# Minibinder mutants against a Cellia C-type lectin domain-containing protein

The target was a C-type lectin domain-containing protein from Cellia.

Target sequence: MLAMEVHGRRYTAYHRPADFFQAWQQCRLMGGQLAPIESEQENSQVVAAIRAVGDLRQQWIIGGTDVGFDGNFLWIGLNQQINYANFFDGEPNNHNGGEDCLTIGIAGTDKWNDIPCHHRQIGFVCAFTD

Starting binder sequence: MTEEEKEKYLKKSIKELVEDLKIGEIMKKQWLKRAIKNPSEENLETLKAFLEAMEKWIEAKIEEFIDVINQ

The two are predicted to dock like this:
Amino acid sequence: MLAMEVHGRRYTAYHRPADFFQAWQQCRLMGGQLAPIESEQENSQVVAAIRAVGDLRQQWIIGGTDVGFDGNFLWIGLNQQINYANFFDGEPNNHNGGEDCLTIGIAGTDKWNDIPCHHRQIGFVCAFTD
Amino acid sequence: MTEEEKEKYLKKSIKELVEDLKIGEIMKKQWLKRAIKNPSEENLETLKAFLEAMEKWIEAKIEEFIDVINQ
Repeated sequence: MLAMEVHGRRYTAYHRPADFFQAWQQCRLMGGQLAPIESEQENSQVVAAIRAVGDLRQQWIIGGTDVGFDGNFLWIGLNQQINYANFFDGEPNNHNGGEDCLTIGIAGTDKWNDIPCHHRQIGFVCAFTD
Repeated sequence: MTEEEKEKYLKKSIKELVEDLKIGEIMKKQWLKRAIKNPSEENLETLKAFLEAMEKWIEAKIEEFIDVINQ
């Protein structure tokens, strides 16, 4: 059995319509960050948080974007390039370059999608370190 | 809080705000670029909402810092 390091993040989903920037600001105002997902375990925790207030038949904003980095996705709250990826088949497929933001919940799955950052979703996920 | 604890908290928190403002400037540039490229009602309202939220957020953070000083 392998011991795995956990970052100690707590995830909370909010059923509040927002685009990426609005979601980012609301997480920061609450003392957290728009959710980074750096492992399969964290992805499961995000899904569990979403299921507490909704479901994955809708897409939920998470903390990944290529804004300012032109096709290179990073977790905005960590200022770190994304290494663990859980994209839905054929994603990322948005060709806007530097205007794409990540969601989770495409097609009822726990997979990620890239959407234009100004597109509103029904909710978002924040991460907190207590 | 002791005065030492207040100072440590404020220094860390101000550094975090500075980093958040850098991220905010990147995002602001993209919203401005979009509004210049296509000045639709949707893009202008989104730009306005972003700028207003940034202002409120900065004000809330500074108020928080002042409250800590006065504890």

All structures and binding outcomes described here were computed, not measured.

## Aspartate 20 to threonine and methionine 27 to arginine

Both replacements lay in the binder's first helix. The starting design had no reliable placement on the target, so neither Asp20 nor Met27 had assignable contacts. The mutant scored below the start and was set aside. It also lacked a reliable placement, leaving the drop unexplained.

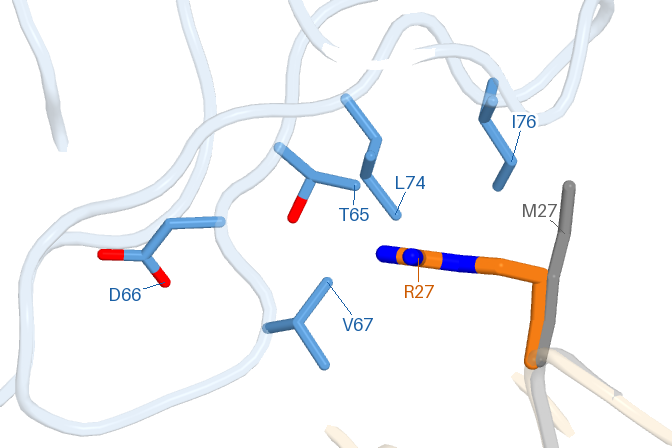
Methionine 27 to arginine, with the old binder laid onto the new pose, the old side chain gray, the new one orange, and target residues including Val67, Leu74 and Ile76 blue. Each close-up shows one of several predicted models, with close polar atoms joined by dashes; only those that persist from model to model count as bonds in the text.

## Glutamine 30 to valine

Binder Gln30, also in the first helix and without known partners, became valine. Predicted affinity stayed about level, and the start remained the best design so far. How the binder sat on the target was still uncertain.

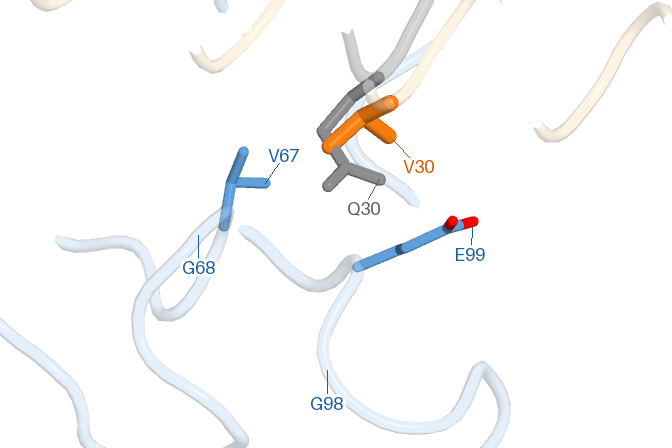
Glutamine 30 to valine, with target Val67, Gly68, Gly98 and Glu99.

## Tryptophan 31 to isoleucine

Isoleucine replaced the neighbouring Trp31, whose contacts were likewise undefined. Computed binding went up sharply, and this mutant became the best design so far. The binder now had a defined position, with Ile31 against target Phe21 and Val67. A compact aliphatic side chain probably fitted this hydrophobic patch where the bulky indole could not.

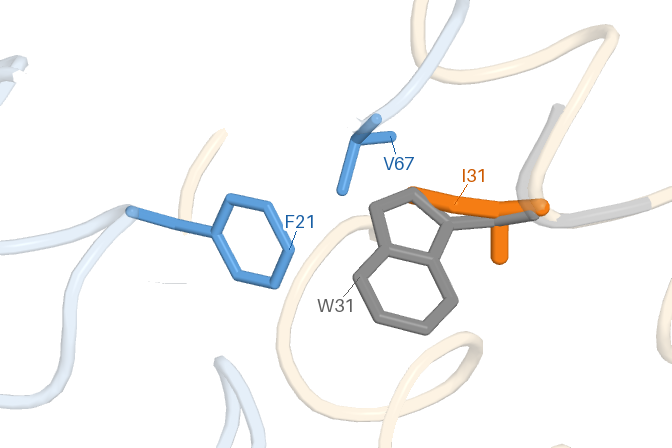
Tryptophan 31 to isoleucine beside target Phe21 and Val67, with the old binder laid onto the new pose.

## Alanine 53 to glycine

Ala53, in the binder's second helix, rested against target Phe21 and Gln22 and was changed to glycine. The mutant was predicted to bind far worse than the Ile31 design and no longer docked convincingly. Glycine removes the contacting methyl group and destabilizes helices, and either effect could have contributed.

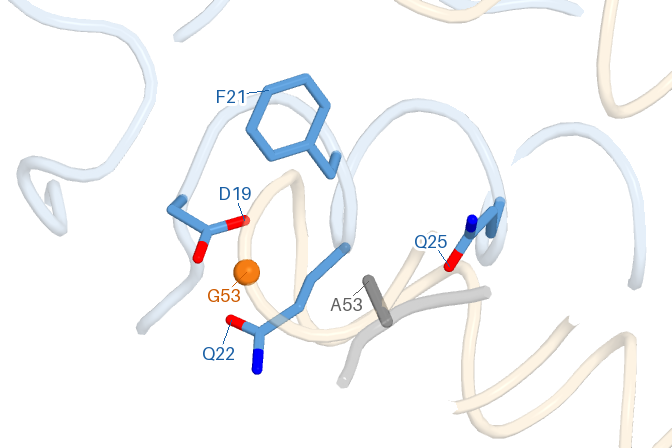
Alanine 53 to glycine, laid onto the earlier pose near target Phe21, Gln22 and Gln25.

## Glutamate 16 to arginine and aspartate 20 to alanine

Two acids in the binder's first helix were replaced: Glu16 grazed target Arg28, while Asp20 lay against it and formed a salt bridge. Predicted affinity fell steeply, and no dependable binding mode remained. Removing two negative charges and adding a positive one near an arginine was plausibly unfavorable, though the two replacements could not be judged separately.

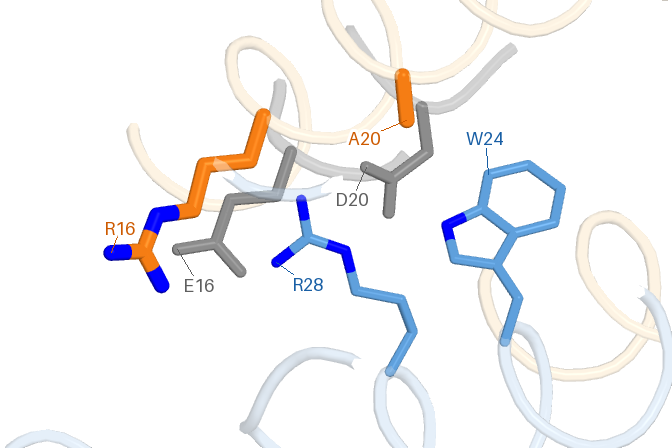
Glutamate 16 to arginine and aspartate 20 to alanine, with target Trp24 and Arg28.

## Glutamate 16 to aspartate and phenylalanine 50 to isoleucine

This mutant shortened binder Glu16, at the edge of target Arg28, and replaced Phe50, which met target Phe21 from the second helix. It scored far below the best design so far. Asp16 made no consistent contact, Ile50 still reached Phe21, and binder Arg34 stopped resting against target Gly97. The shorter acid, the missing aromatic ring or both may have been responsible.

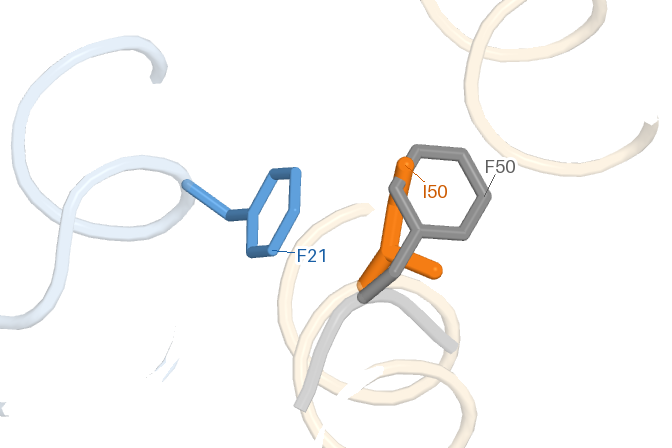
Phenylalanine 50 to isoleucine, with target Phe21.

## Alanine 53 to proline

Proline took the place of binder Ala53, next to target Phe21 and Gln22. The result was expected to be a much weaker binder, and its position could not be established. Proline lacks the amide hydrogen needed for helical hydrogen bonding, so it probably distorted the second helix at the interface.

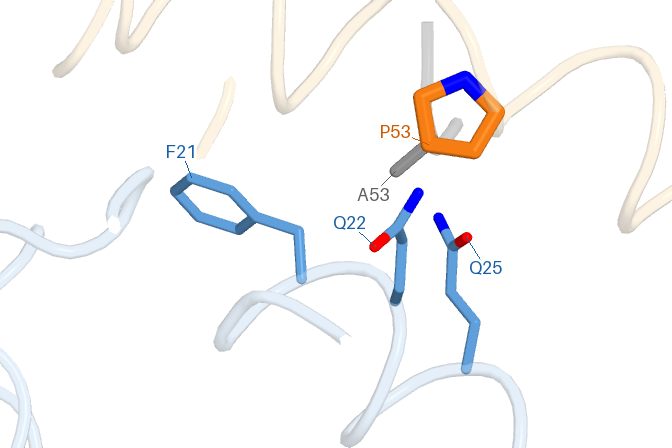
Alanine 53 to proline, with target Phe21, Gln22 and Gln25.

## Glutamate 16 to lysine

Binder Glu16, in only light contact with target Arg28, was changed on its own to lysine. Computed binding went down a long way, with no trustworthy docked arrangement. So slight a contact hardly explained the loss, but charges act at a distance, and lysine may have repelled Arg28.

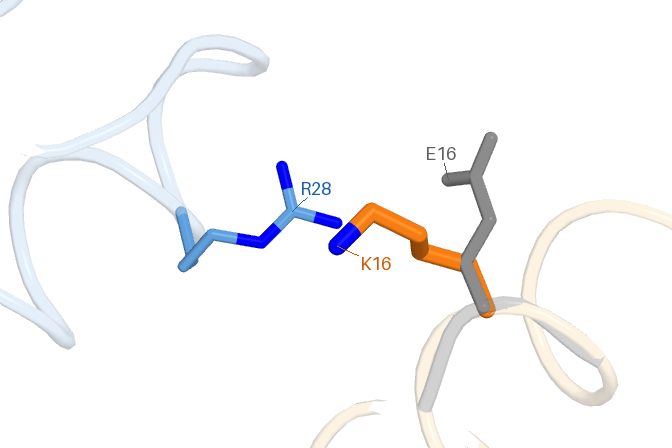
Glutamate 16 to lysine, laid onto the earlier pose beside target Arg28.

## Alanine 49 to leucine

Leucine replaced Ala49, which sat on the binder's second helix against target Phe21 and His118. This mutant was predicted to bind much worse and found no settled position. The likely reason was crowding, with too little room for leucine beside the two rings.

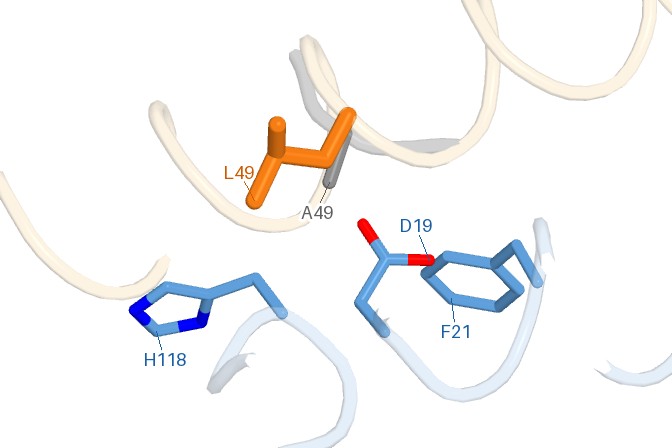
Alanine 49 to leucine, laid onto the earlier pose with target Asp19, Phe21 and His118.

## Arginine 34 to tryptophan

Arg34, late in the binder's first helix, touched target Gly97 and hydrogen-bonded to its backbone. With tryptophan there, predicted affinity fell heavily and the placement became uncertain. A rigid, neutral ring was probably a poor substitute for a flexible, positive hydrogen-bond donor beside a target loop that includes the acidic Glu99.

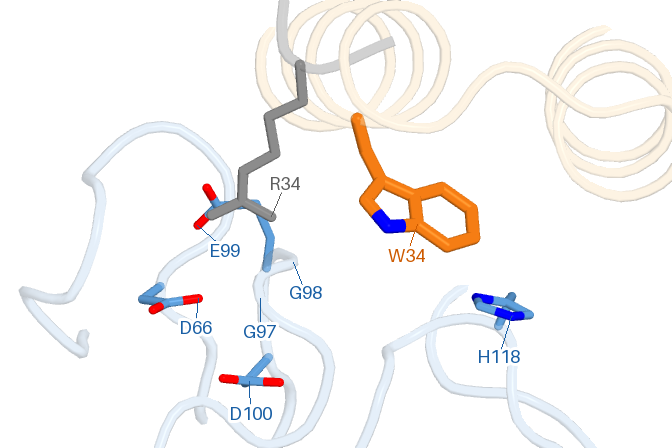
Arginine 34 to tryptophan, with target residues including Gly97, Gly98 and Glu99.

## Phenylalanine 50 to valine and methionine 54 to serine

Both replacements shrank side chains on the binder's second helix, where Phe50 contacted target Phe21 and Met54 brushed target Trp24 and Gln25. The mutant scored far below the best design so far and had no clear binding mode. Lost hydrophobic bulk, at the interface or between the binder's helices, was a plausible cause, though neither replacement was tested alone.

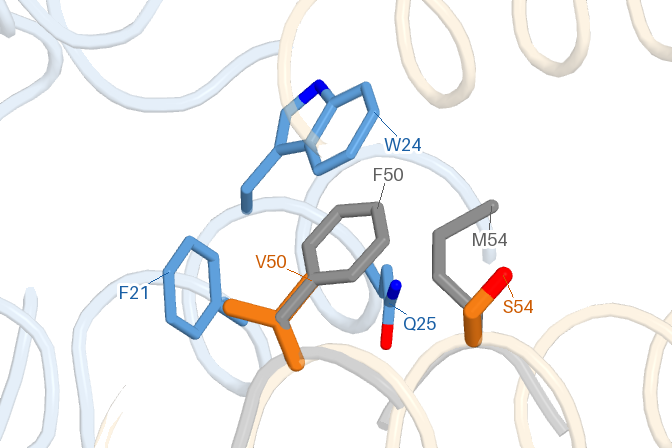
Phenylalanine 50 to valine and methionine 54 to serine, laid onto the earlier pose with target Phe21, Trp24 and Gln25.

## Isoleucine 31 to histidine

Binder Ile31, nestled against target Phe21 and Val67, became histidine. Computed binding went down sharply. His31 kept only the Phe21 contact. Although binder Met54 now leaned on target Gln25, binder Met27 lost target Val67, Gln30 lost target Gly68, and Arg34 lost its hydrogen bond to target Gly97. Together with the tryptophan result, this suggested that an aliphatic side chain seated the first helix better than a ring did.

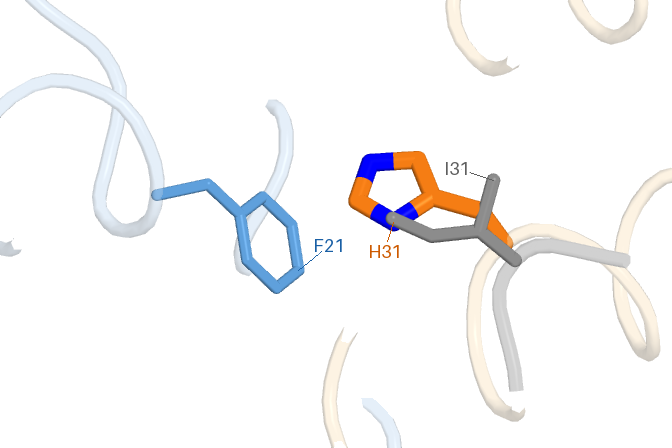
Isoleucine 31 to histidine beside target Phe21, with the old binder laid onto the new pose.

## Isoleucine 23 to glutamate

Glutamate replaced Ile23, which lay against target Trp24 and Ile76 from the first helix. The mutant was expected to be a weaker binder. Glu23 hydrogen-bonded to Trp24 and formed a salt bridge with target Arg28, while binder Gln30 reached target Val67. These gains apparently did not repay the lost hydrophobic packing and the cost of stripping water from a carboxylate.

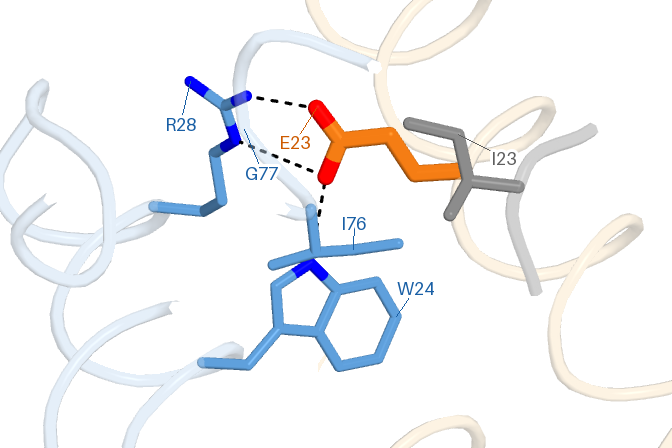
Isoleucine 23 to glutamate, with target Trp24, Arg28 and Ile76.

## Tryptophan 57 to leucine and glutamate 64 to arginine

On the binder's second helix, Trp57 covered target Trp24, Gln25, Arg28 and Leu29, whereas Glu64 had no lasting partner. Predicted affinity rose when both were replaced, making this the best design so far.

Leu57 kept those contacts except Arg28, and Arg64 hydrogen-bonded to the backbone of target Leu29. Binder Lys61 came near the like-charged Arg28, and binder Arg34 lost its packing against target Gly97. The new hydrogen bond, an easier fit for leucine or both may have outweighed those costs.

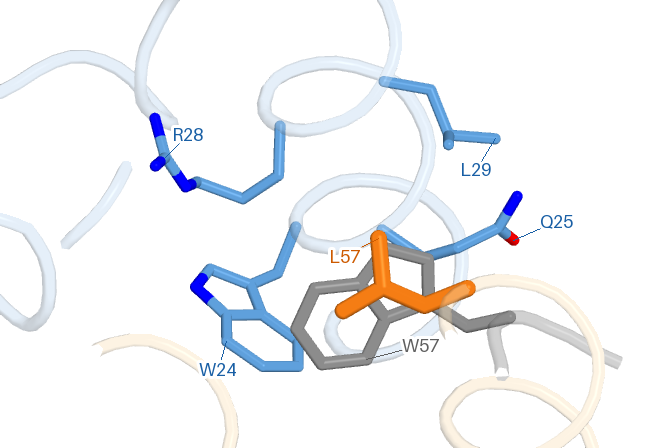
Tryptophan 57 to leucine, with target Trp24, Gln25, Arg28 and Leu29.

## Alanine 60 to threonine

Binder Ala60, in the second helix and touching target Leu29, became threonine. This mutant scored above the Leu57 and Arg64 design and was carried forward. Thr60 still met Leu29, and binder Lys56 gained contact with target Gln25. The somewhat larger side chain may have filled the space beside Leu29 more fully.

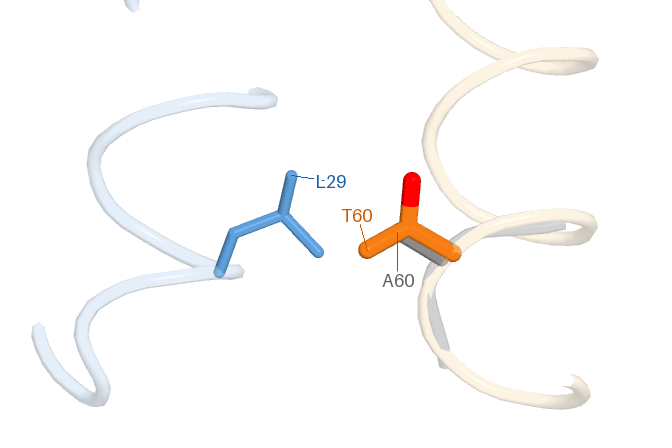
Alanine 60 to threonine, with target Leu29.

## Methionine 54 to glutamine

Binder Met54, which by now lay against target Trp24, was changed to glutamine. The mutant was predicted to bind far worse than the Thr60 design.

Gln54 only skimmed Trp24, and the binder shifted. Its Asp20 lost the salt bridge and packing with target Arg28, and its Ile23 left target Ile76. Backbone hydrogen bonds formed from binder Lys22 to Arg28 and from binder Ile26 to target Asn79, with Ile26 also meeting target Leu74. A polar amide probably could not replace methionine's nonpolar contact with the indole.

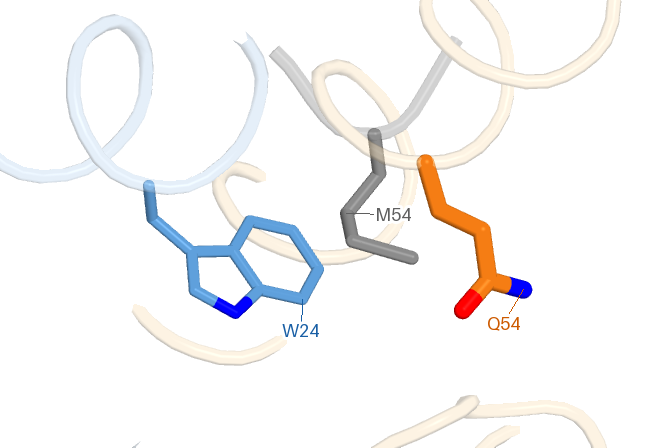
Methionine 54 to glutamine, with target Trp24.

## Alanine 49 to serine

Serine replaced binder Ala49 beside target Phe21 and His118. Computed binding was essentially unchanged, and alanine was kept. Ser49 exchanged those contacts for a hydrogen bond to target Asp19, apparently an even trade. Given the leucine result, small size seemed to matter more here than polarity.

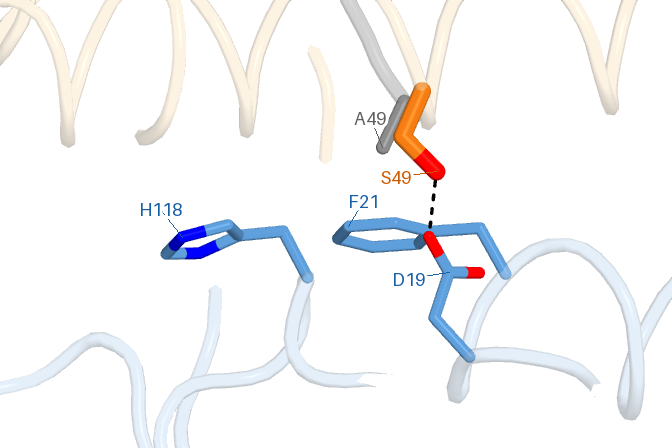
Alanine 49 to serine, with target Asp19, Phe21 and His118.

## Isoleucine 23 to valine and glutamate 45 to tyrosine

Binder Ile23 contacted target Trp24 and Ile76, and Glu45, early in the second helix, lay against target His118. Replacing both gave a mutant that scored about level with the best design so far, and it was not adopted. Val23 and Tyr45 kept the same partners, suggesting tolerance at both positions, although opposing effects could have cancelled.

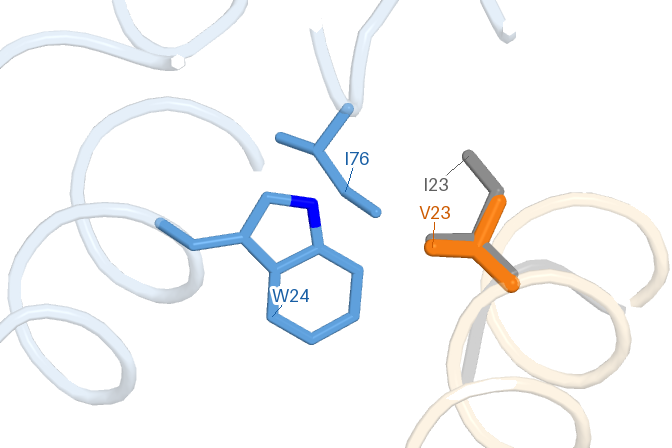
Isoleucine 23 to valine, with target Trp24 and Ile76.

## Aspartate 20 to proline

Binder Asp20, the salt-bridge partner of target Arg28, became proline. Predicted affinity fell steeply. Pro20 lay against target Trp24 instead, binder Ile23 moved from Trp24 to target Asn79, and binder Lys61 was no longer near Arg28. Both the missing salt bridge and proline's strain on the first helix may have contributed.

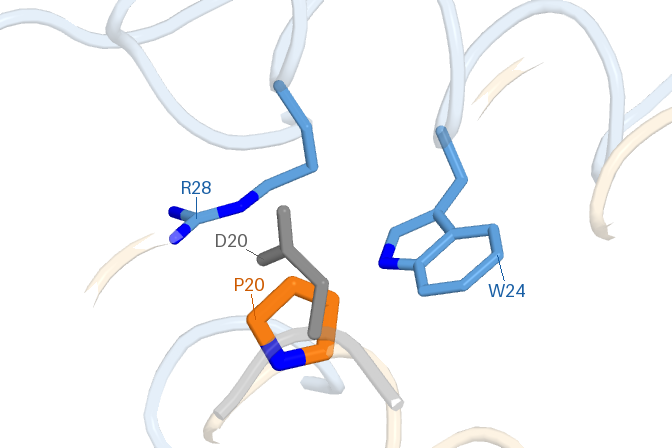
Aspartate 20 to proline, with target Trp24 and Arg28.

## The design with Ile31, Leu57, Thr60 and Arg64

The best design overall combined tryptophan 31 to isoleucine, tryptophan 57 to leucine, alanine 60 to threonine and glutamate 64 to arginine. It was predicted to bind far better than the start, with a confidently modelled interface.

Final binder sequence: MTEEEKEKYLKKSIKELVEDLKIGEIMKKQILKRAIKNPSEENLETLKAFLEAMEKLIETKIERFIDVINQ

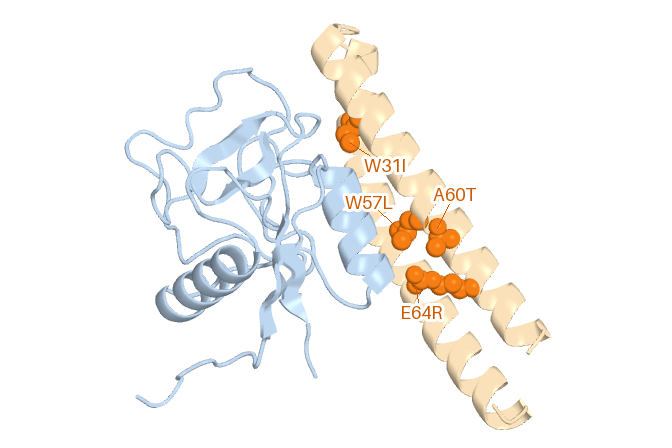
The whole final complex, with the target pale blue, the binder pale orange and side chains that differ from the start as orange spheres.

## What the predictions favored

The predictions favored a hydrophobic binder face over target Phe21, Trp24, Val67 and Ile76, supplied by Ile23, Met27, Ile31, Phe50 and Met54. Single replacements supported nonpolar side chains at binder positions 23, 31 and 54, most clearly isoleucine at 31. Close to target Phe21, small residues fared best: alanine at 53, and alanine or serine at 49.

Around this core, the favored binder had acids at 16 and 20 toward target Arg28, and Arg34, which in the final design formed salt bridges with target Asp70 and Glu99 and a hydrogen bond to the Gly98 backbone. Near target Leu29, computed binding went up with binder Thr60 and with Leu57 and Arg64 as a pair.

The predictions argued against tryptophan or histidine at binder position 31, bulk at 49, glycine or proline at 53, proline at 20, positive charge at 16 and tryptophan at 34. They also disfavored polar replacements at 23 and 54, even when new hydrogen bonds appeared.